User: An arginine on a loop of my target, the 1,6-anhydro-N-acetylmuramyl-L-alanine amidase AmpD from Gammaproteobacteria, faces a 76-residue minibinder. How do the proteins meet around it?

Target: MLISNHILDSAKLVRSPNYSERINDYDIRLIVIHCISLPPKIYGNSYIEDFFCNKLNTNDHEYFREIKDLRVSSHVLIKRSGEIIQFVPFNKKAWHAGLSSFKNEENCNEFSIGIELEGYHTEKYTNNQYESLVEVSKALINNYRDLNKDNIVGHSDISPERKEDPGKYFEWSYYLERL

Starting binder: IDLPDPNSRLVFAARTKRGRLTVRVYQNSRGRWLAEVVLLGLDQSGDPLYQAMLRSDDEDDVTARAKARFEEVKAR

Computed backbone of the complex, before any changes:
């Protein structure tokens, strides 16, 4: 899997309007692993894609009314099947981290890449998701010189107590050993 | 993604008339009291102009501090 013009060559491209410019577009030195499901714990639909594109239909579930006004995105989503969807070019800032800190540096969106795993923080992830995550992560490390396996974290690591994802069932050792 | 945790318990929320400044006070799934104060820009980007997180073991303490922070930022 290769990156060309900040886009994965083997991912489905679904362009999100929810991005901004990085102050320094070469400043890509952190990967943040997240999880998401819409509705919570429900998988295999297109609501996440709709949400990142501001197309979420609030009539489809009560929870969607609570989040309809949020403007958020990740760079990449990995579905339960291992399908890879990219929403934002890696040189652009996705809006994924919220209030965050890494090594005393705030606003982690500015220097990070957000990868969402379709899932929930109390549940395991699929083997296909780990395979795709390894492929995406290798492509990122090979293309961006300030990325390596020592600067990959969970959302809960940069937003402790506030965020739980990817949760205790994410197999960090299994993932990192394969990079 | 920075979504509200569906297992959290929201006990207070407020926002300005135009909706750009918000405060939320909640108990997370582990029983910790948190508050988030967020000011968004006029362009509605996901890059807030201001963010603060408050933590406490006491709901009344975090709520009082959150309300004070909200009014402080509102007055800027």
């Amino acid at each position: 899997m290769l990156i060309s013009n900040h886009i994965l060559d083997s991912a489905k491209l679904v362009r999100s309007p929810n991005y901004s410019e990085r102050i320094n577009d070469y400043d890509i030195r952190l990967i943040v692993i997240h999880c998401i499901s819409l509705p919570p714990k429900i998988y295999g639909n297109s609501y996440i894609e709709d949400f990142f594109c501001n197309k979420l239909n609030t009539n489809d579930h009560e929870y969607f009314r609570e989040i309809k006004d949020l403007r958020v995105s990740s760079h990449v989503l990995i579905k339960r099947s291992g399908e890879i969807i990219q929403f934002v070019p890696f040189n652009k800032k996705a809006w994924h981290a919220g209030l965050s800190s890494f090594k005393n540096e705030e606003n982690c969106n500015e220097f990070s890449i957000g990868i969402e795993l379709e899932g929930y923080h109390t549940e395991k992830y699929t083997n296909n998701q780990y395979e795709s995550l390894v492929e995406v992560s290798k492509a990122l490390i090979n293309n961006y010189r300030d990325l390596n396996k020592d600067n990959i974290v969970g959302h809960s690591d940069i937003s402790p107590e506030r965020k739980e994802d990817p949760g205790k069932y994410f197999e960090w050792s299994y993932y990192l050993e394969r990079l | 993604i920075d979504l509200p945790d569906p297992n959290s318990r929201l006990v207070f929320a407020a926002r300005t008339k135009r909706g750009r400044l918000t405060v939320r006070v909640y108990q997370n799934s582990r029983g910790r009291w948190l508050a988030e104060v967020v000011l968004l820009g006029l362009d509605q980007s996901g890059d807030p102009l201001y963010q603060a997180m408050l933590r406490s073991d006491d709901e009344d303490d975090v709520t009082a501090r959150a309300k004070a922070r909200f009014e402080e930022v509102k007055a800027r």

Advisor: All structures and binding outcomes here come from computation, not measurement. That target residue, Arg162, forms salt bridges with binder Asp2 and Glu36. The binder's N-terminal loop lays Ile1 and Leu3 against a largely hydrophobic patch around target Ile36, while binder arginines pair with target Glu161 and Glu164.

User: In the first round, does D2T with N28Q impair binding?

Advisor: Yes, predicted binding is impaired, so the start remains the current lead. Binder Thr2 offers target Arg162 a hydrogen bond in place of a salt bridge. On the binder's second strand, the longer Gln28 loses asparagine's hydrogen bond to the target Glu161 backbone. Either mutation could be responsible.

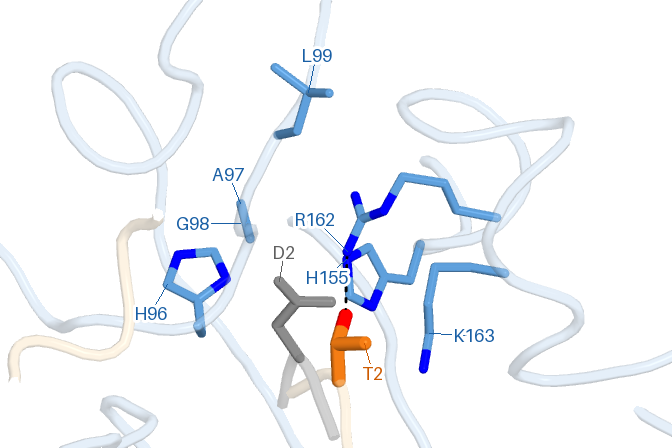
D2T is shown with the old side chain gray, the new one orange, and target residues, including Arg162 and Lys163, blue. The close-ups each come from a single predicted structure, whose polar contacts are dashed; only those that persist from model to model count as bonds in the text.

User: What consequence does Q44M have?

Advisor: Predicted binding becomes stronger, and Q44M is carried forward. This binder loop position only grazes target Arg71, whether it holds polar glutamine or hydrophobic methionine, so the contacts don't explain the gain.

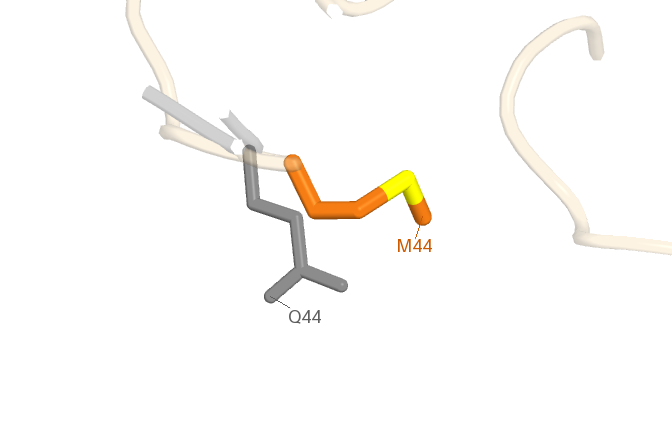
Q44M appears with no target residue near enough to draw.

User: Does binding get worse or better with E36H?

Advisor: Much worse, the predictions say. Glu36, on the binder's third strand, lies against target Leu99 and pairs with target Arg162. Histidine, usually neutral, hardly reaches either, and may give up that pairing without adequate compensation.

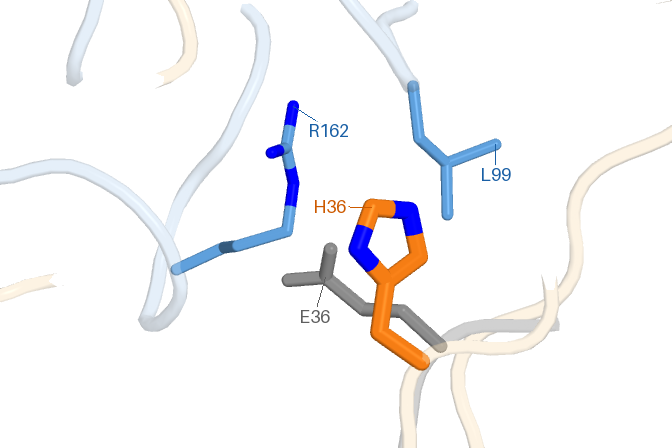
E36H is shown beside target Leu99 and Arg162.

User: Does D2Y enhance binding?

Advisor: No, it greatly reduces predicted binding. Binder Asp2 sits against target Gly98 and pairs with target Arg162. A bulky, neutral ring may suit that spot poorly, but the variant cannot be placed reliably, so its contacts are unknown.

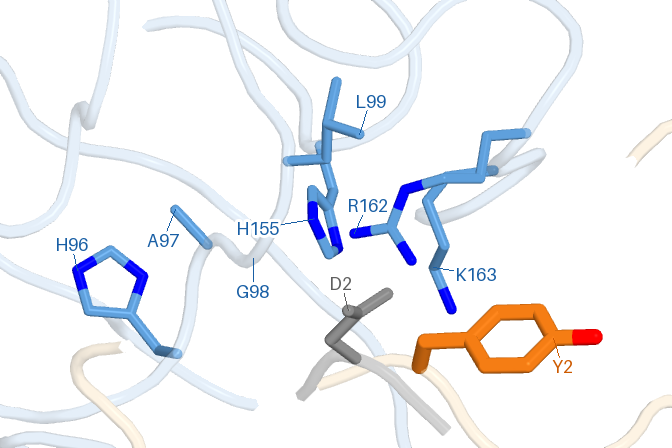
D2Y is shown with target His96, Gly98 and Arg162.

User: Following E36Q, how does the binder compare with the current lead?

Advisor: It is predicted to bind far worse. Binder Gln36 has nearly glutamate's shape but no charge. The salt bridge to target Arg162 disappears and contact with target Leu99 fades, which suggests that a side chain of this shape relies on its charge to stay engaged.

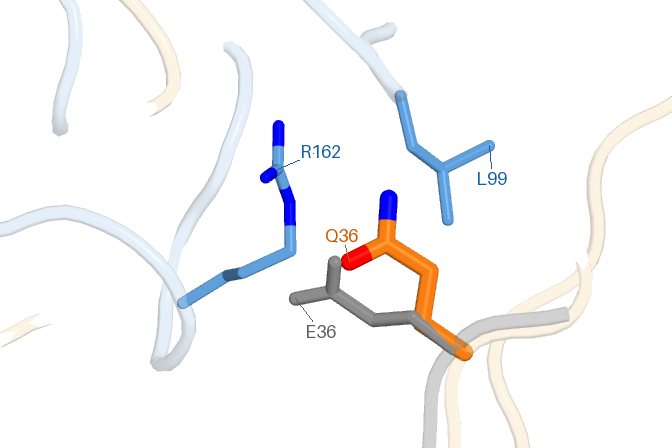
E36Q appears next to target Leu99 and Arg162.

User: Where does the variant with L3I and M53A land relative to the current lead?

Advisor: Above it in predicted binding, and both mutations stay. Binder Ile3, branched nearer its backbone, keeps target Phe51 and trades target Ile36 and Ile67 for Tyr63 and Leu70. On the binder's fourth strand, Ala53 gives up most of methionine's contact with target Leu99 and Arg162. A better hydrophobic fit or reduced crowding might help, but neither mutation is tested alone.

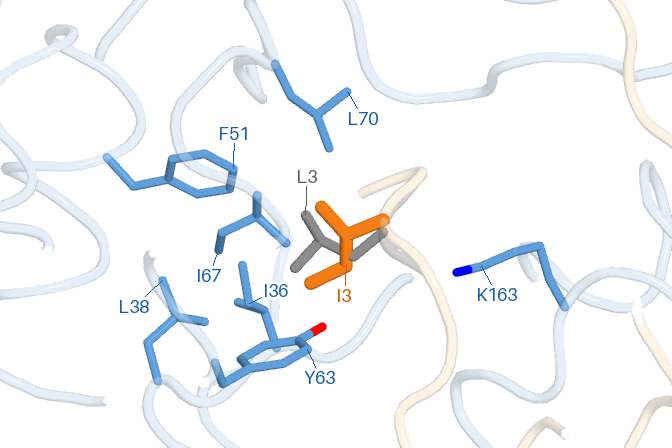
L3I is shown among target Ile36, Phe51, Tyr63, Ile67 and Leu70.

User: Does N28H impair binding?

Advisor: Yes, predicted binding is badly impaired. Binder Asn28 hydrogen-bonds to the backbone of target Glu161, whereas histidine bonds to and rests against target Glu164. Binder Arg32 and Leu34 lose their hold on target Glu161 too, so the larger ring may unsettle this whole part of the interface.

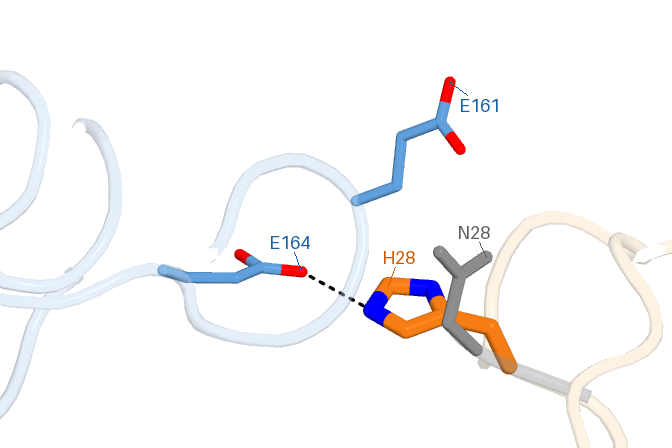
N28H is drawn with target Glu161 and Glu164.

User: What consequence do D2H and R15K have together?

Advisor: Computed binding becomes much weaker. Binder His2 keeps the backbone hydrogen bond with target His96, but has only a hydrogen bond to target Arg162 where aspartate has a salt bridge. On the binder's first strand, Lys15 loses arginine's faint contact with target Asp69. The missing negative charge seems the likelier cause, though this round cannot separate the two mutations.

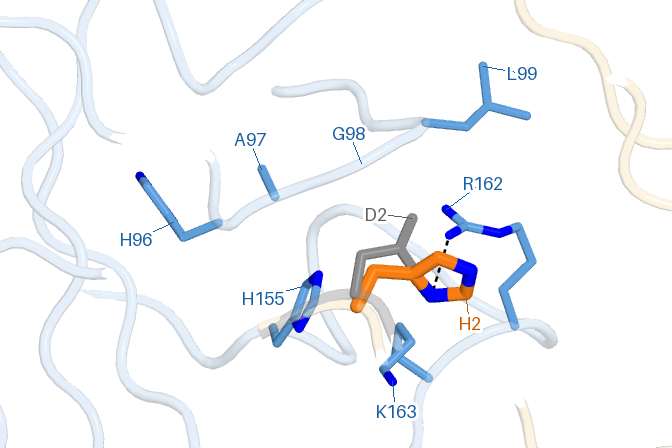
D2H appears with target His96, Gly98 and Arg162.

User: Is binding worse or better with E36W?

Advisor: Most likely neither: predicted binding is about the same, and the current lead keeps Glu36. Binder Trp36 loses the salt bridge and only brushes target Arg162, so that pairing is not indispensable. Elsewhere, binder Pro4 gains contact with target Ile67 and Leu70, which might compensate, but other contacts are lost. The contacts don't clearly explain why tryptophan is tolerated.

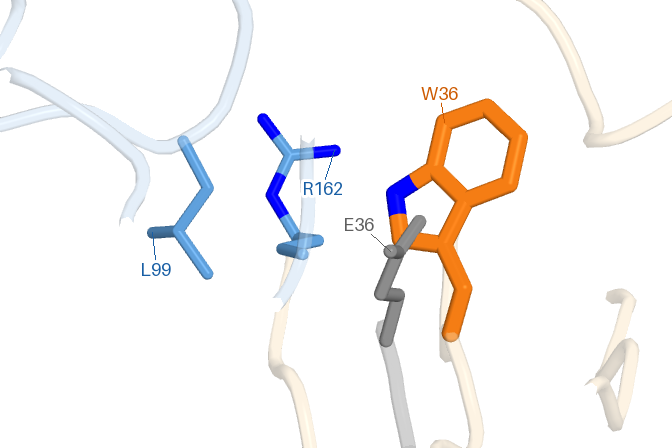
E36W is drawn beside target Leu99 and Arg162.

User: Does the variant with I1F and L34Y enhance binding?

Advisor: No, it sharply reduces predicted binding. Binder Ile1 nestles among target Ile36, Phe52, Val72, Ser73 and His96, while its backbone hydrogen-bonds to target His34, Glu116 and Lys163. Leu34, on the binder's third strand, lies against target Glu161 and Arg162. An aromatic ring might be too bulky at either place, but there is no dependable model of this complex to show which.

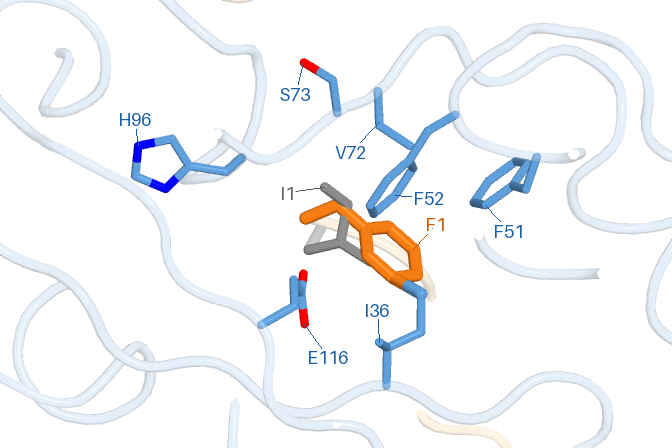
I1F is shown among target Ile36, Phe52, Val72 and His96.

User: Following L34I, how does the binder compare with the current lead?

Advisor: It is predicted to bind better, and L34I is carried forward. Binder Ile34 stays against target Glu161 but leaves target Arg162. Among other gains and losses, binder Arg24 forms a salt bridge with target Glu66. Isoleucine's branching generally suits strands and might steady this one, though the local contacts alone don't explain the gain.

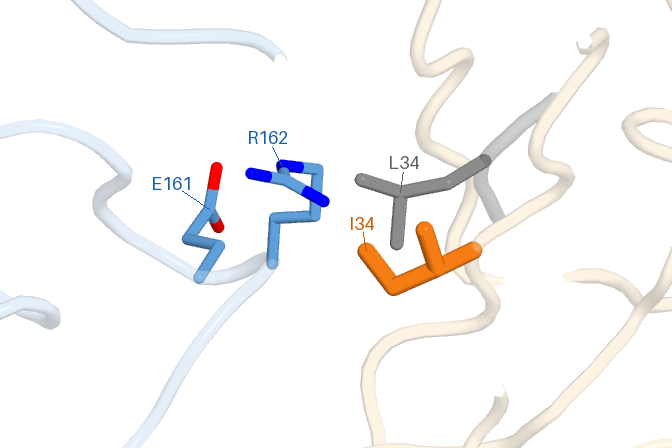
L34I appears beside target Glu161 and Arg162.

User: Where does R32E land relative to the current lead?

Advisor: Below it in predicted binding. Arg32, on the binder's third strand, forms a salt bridge with target Glu161, while glutamate makes no lasting contact with the target. Reversing the charge removes an attraction and may add repulsion from this acidic stretch of loop.

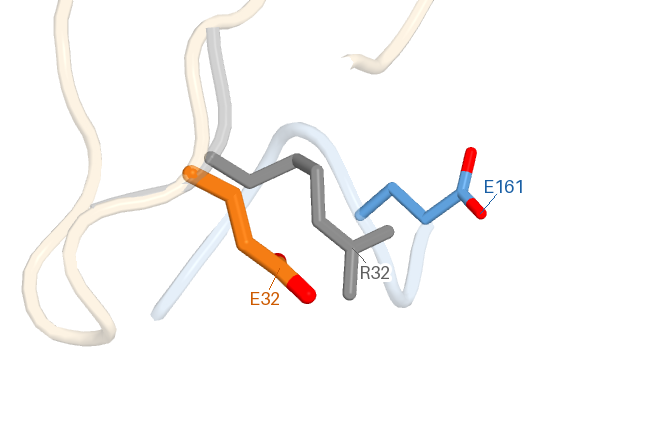
R32E is shown with target Glu161.

User: Does R32K impair binding?

Advisor: No, predicted binding is left about intact, and the current lead keeps Arg32. Binder Lys32 only skims target Glu161, without arginine's salt bridge. Set beside the glutamate variant, this suggests that the sign of the charge here matters more than that particular pairing.

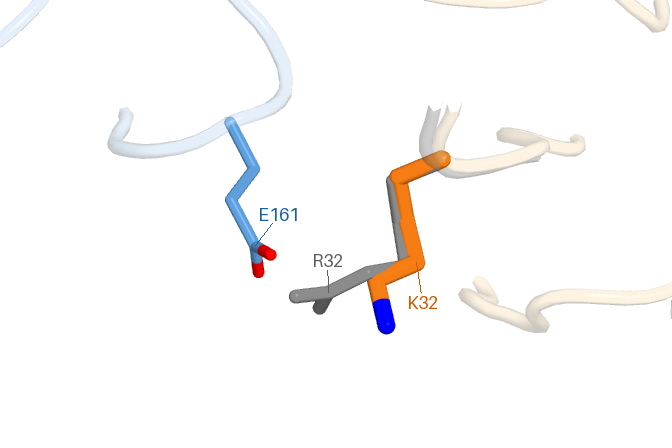
R32K is drawn next to target Glu161.

User: What consequence does A53G have?

Advisor: Predicted binding becomes far weaker. In the current lead, binder Ala53 rests against target Arg162, whereas glycine has only a marginal contact with target Leu99. Glycine removes the methyl group and makes a backbone more flexible, so it may both leave a gap and loosen the binder's fourth strand.

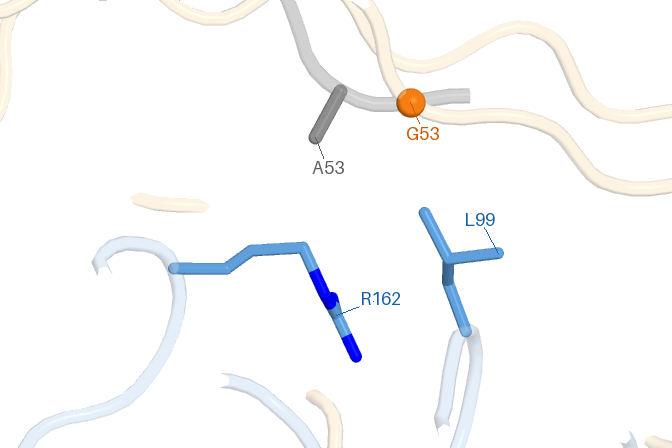
A53G appears with target Leu99 and Arg162.

User: Does binding get worse or better with P4V and R24L?

Advisor: Much worse, by prediction. Binder Val4 keeps proline's backbone hydrogen bond to target Tyr63 and its contact with target Ile67, and adds target Leu70. Leu24, on the binder's second strand, loses arginine's salt bridge to target Glu66. That loss could be the cause, as could a looser N-terminal loop without proline's ring, but neither mutation is tested alone.

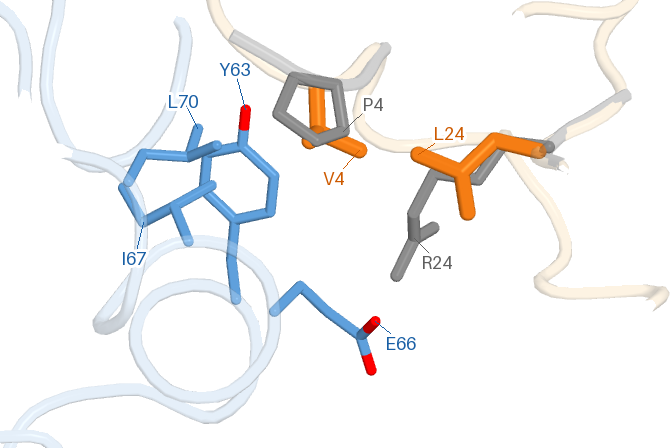
P4V and R24L are shown with target Tyr63, Glu66, Ile67 and Leu70.

User: Does D2K enhance binding?

Advisor: No, modelled binding falls steeply. Binder Lys2 leans on target Lys163 and puts a positive charge near target Arg162, where aspartate forms a salt bridge. Repulsion probably adds to the loss of that pairing, in keeping with the other variants that remove this negative charge.

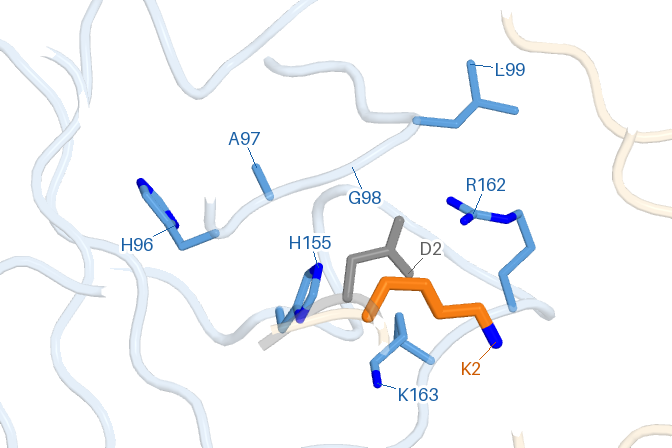
D2K is drawn with target His96, Arg162 and Lys163.

User: Following Q51E, how does the binder compare with the current lead?

Advisor: It is expected to bind far worse. Gln51, on the binder's fourth strand, lies against target Gly98 and Leu99 and hydrogen-bonds to the latter's backbone. Glutamate holds none of these contacts. It lacks the amide's hydrogen-bond donor, and its charge is probably costly beside a hydrophobic leucine.

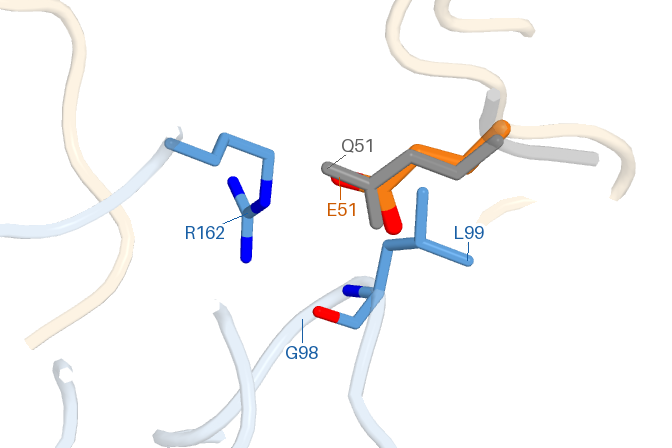
Q51E appears with target Gly98, Leu99 and Arg162.

User: Where does E36L land relative to the current lead?

Advisor: Far below it in predicted binding. Binder Leu36 settles against target Leu99 but gives up both the packing and the salt bridge with target Arg162. The new hydrophobic contact apparently does not make up for that loss.

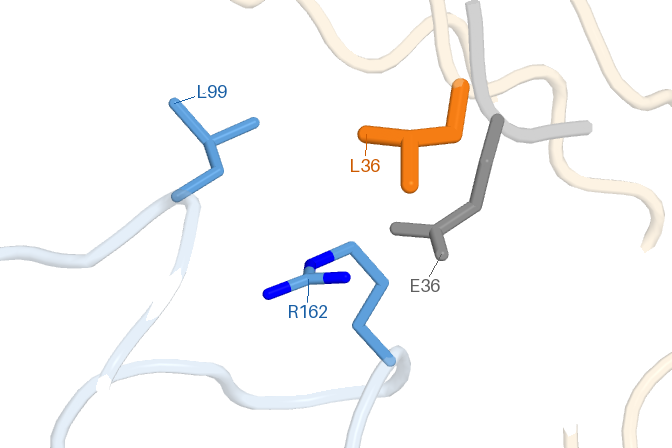
E36L is shown next to target Leu99 and Arg162.

User: Which design ranks highest overall?

Advisor: The one carrying L3I, L34I, Q44M and M53A. It is predicted to bind far better than the start, and its interface is modelled with confidence.

Final binder: IDIPDPNSRLVFAARTKRGRLTVRVYQNSRGRWIAEVVLLGLDMSGDPLYQAALRSDDEDDVTARAKARFEEVKAR

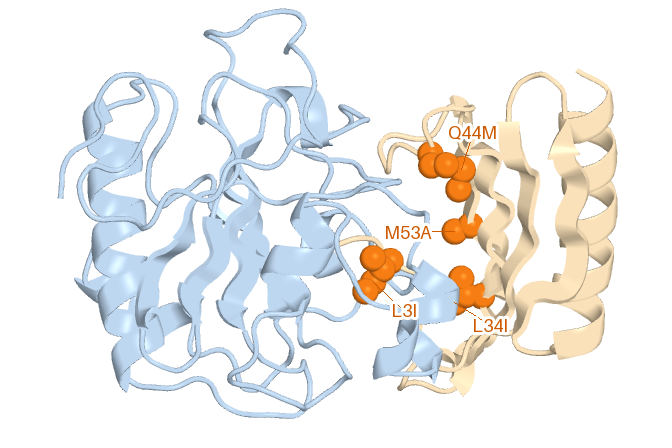
The whole final complex is shown with the target pale blue, the binder pale orange, and the side chains that differ from the start as orange spheres.

User: What does this target want from a binder?

Advisor: The predictions favor an N-terminal loop that sets branched aliphatic side chains, here binder Ile1 and Ile3, into the hydrophobic patch around target Phe51 and Phe52. Between them, they favor the small, acidic binder Asp2 facing target Arg162. Binder Glu36 pairs with the same arginine, and of its replacements only tryptophan holds level, for unclear reasons.

Around target Glu161, they favor binder Asn28 as a short hydrogen-bond donor, a positive residue at binder position 32, and isoleucine at 34. Near target Leu99 and Arg162, they favor the neutral amide of binder Gln51 and alanine over glycine at binder position 53. They also prefer binder Met44, without a clear structural reason, and binder Pro4 with Arg24, judged only as a pair.

What they disfavor is a charge that matches its target neighbor, as with lysine at binder position 2 or glutamate at 32. They also disfavor tyrosine at 2, histidine at 28, glutamate at 51, aromatic rings at 1 and 34 together, and histidine, glutamine or leucine at 36.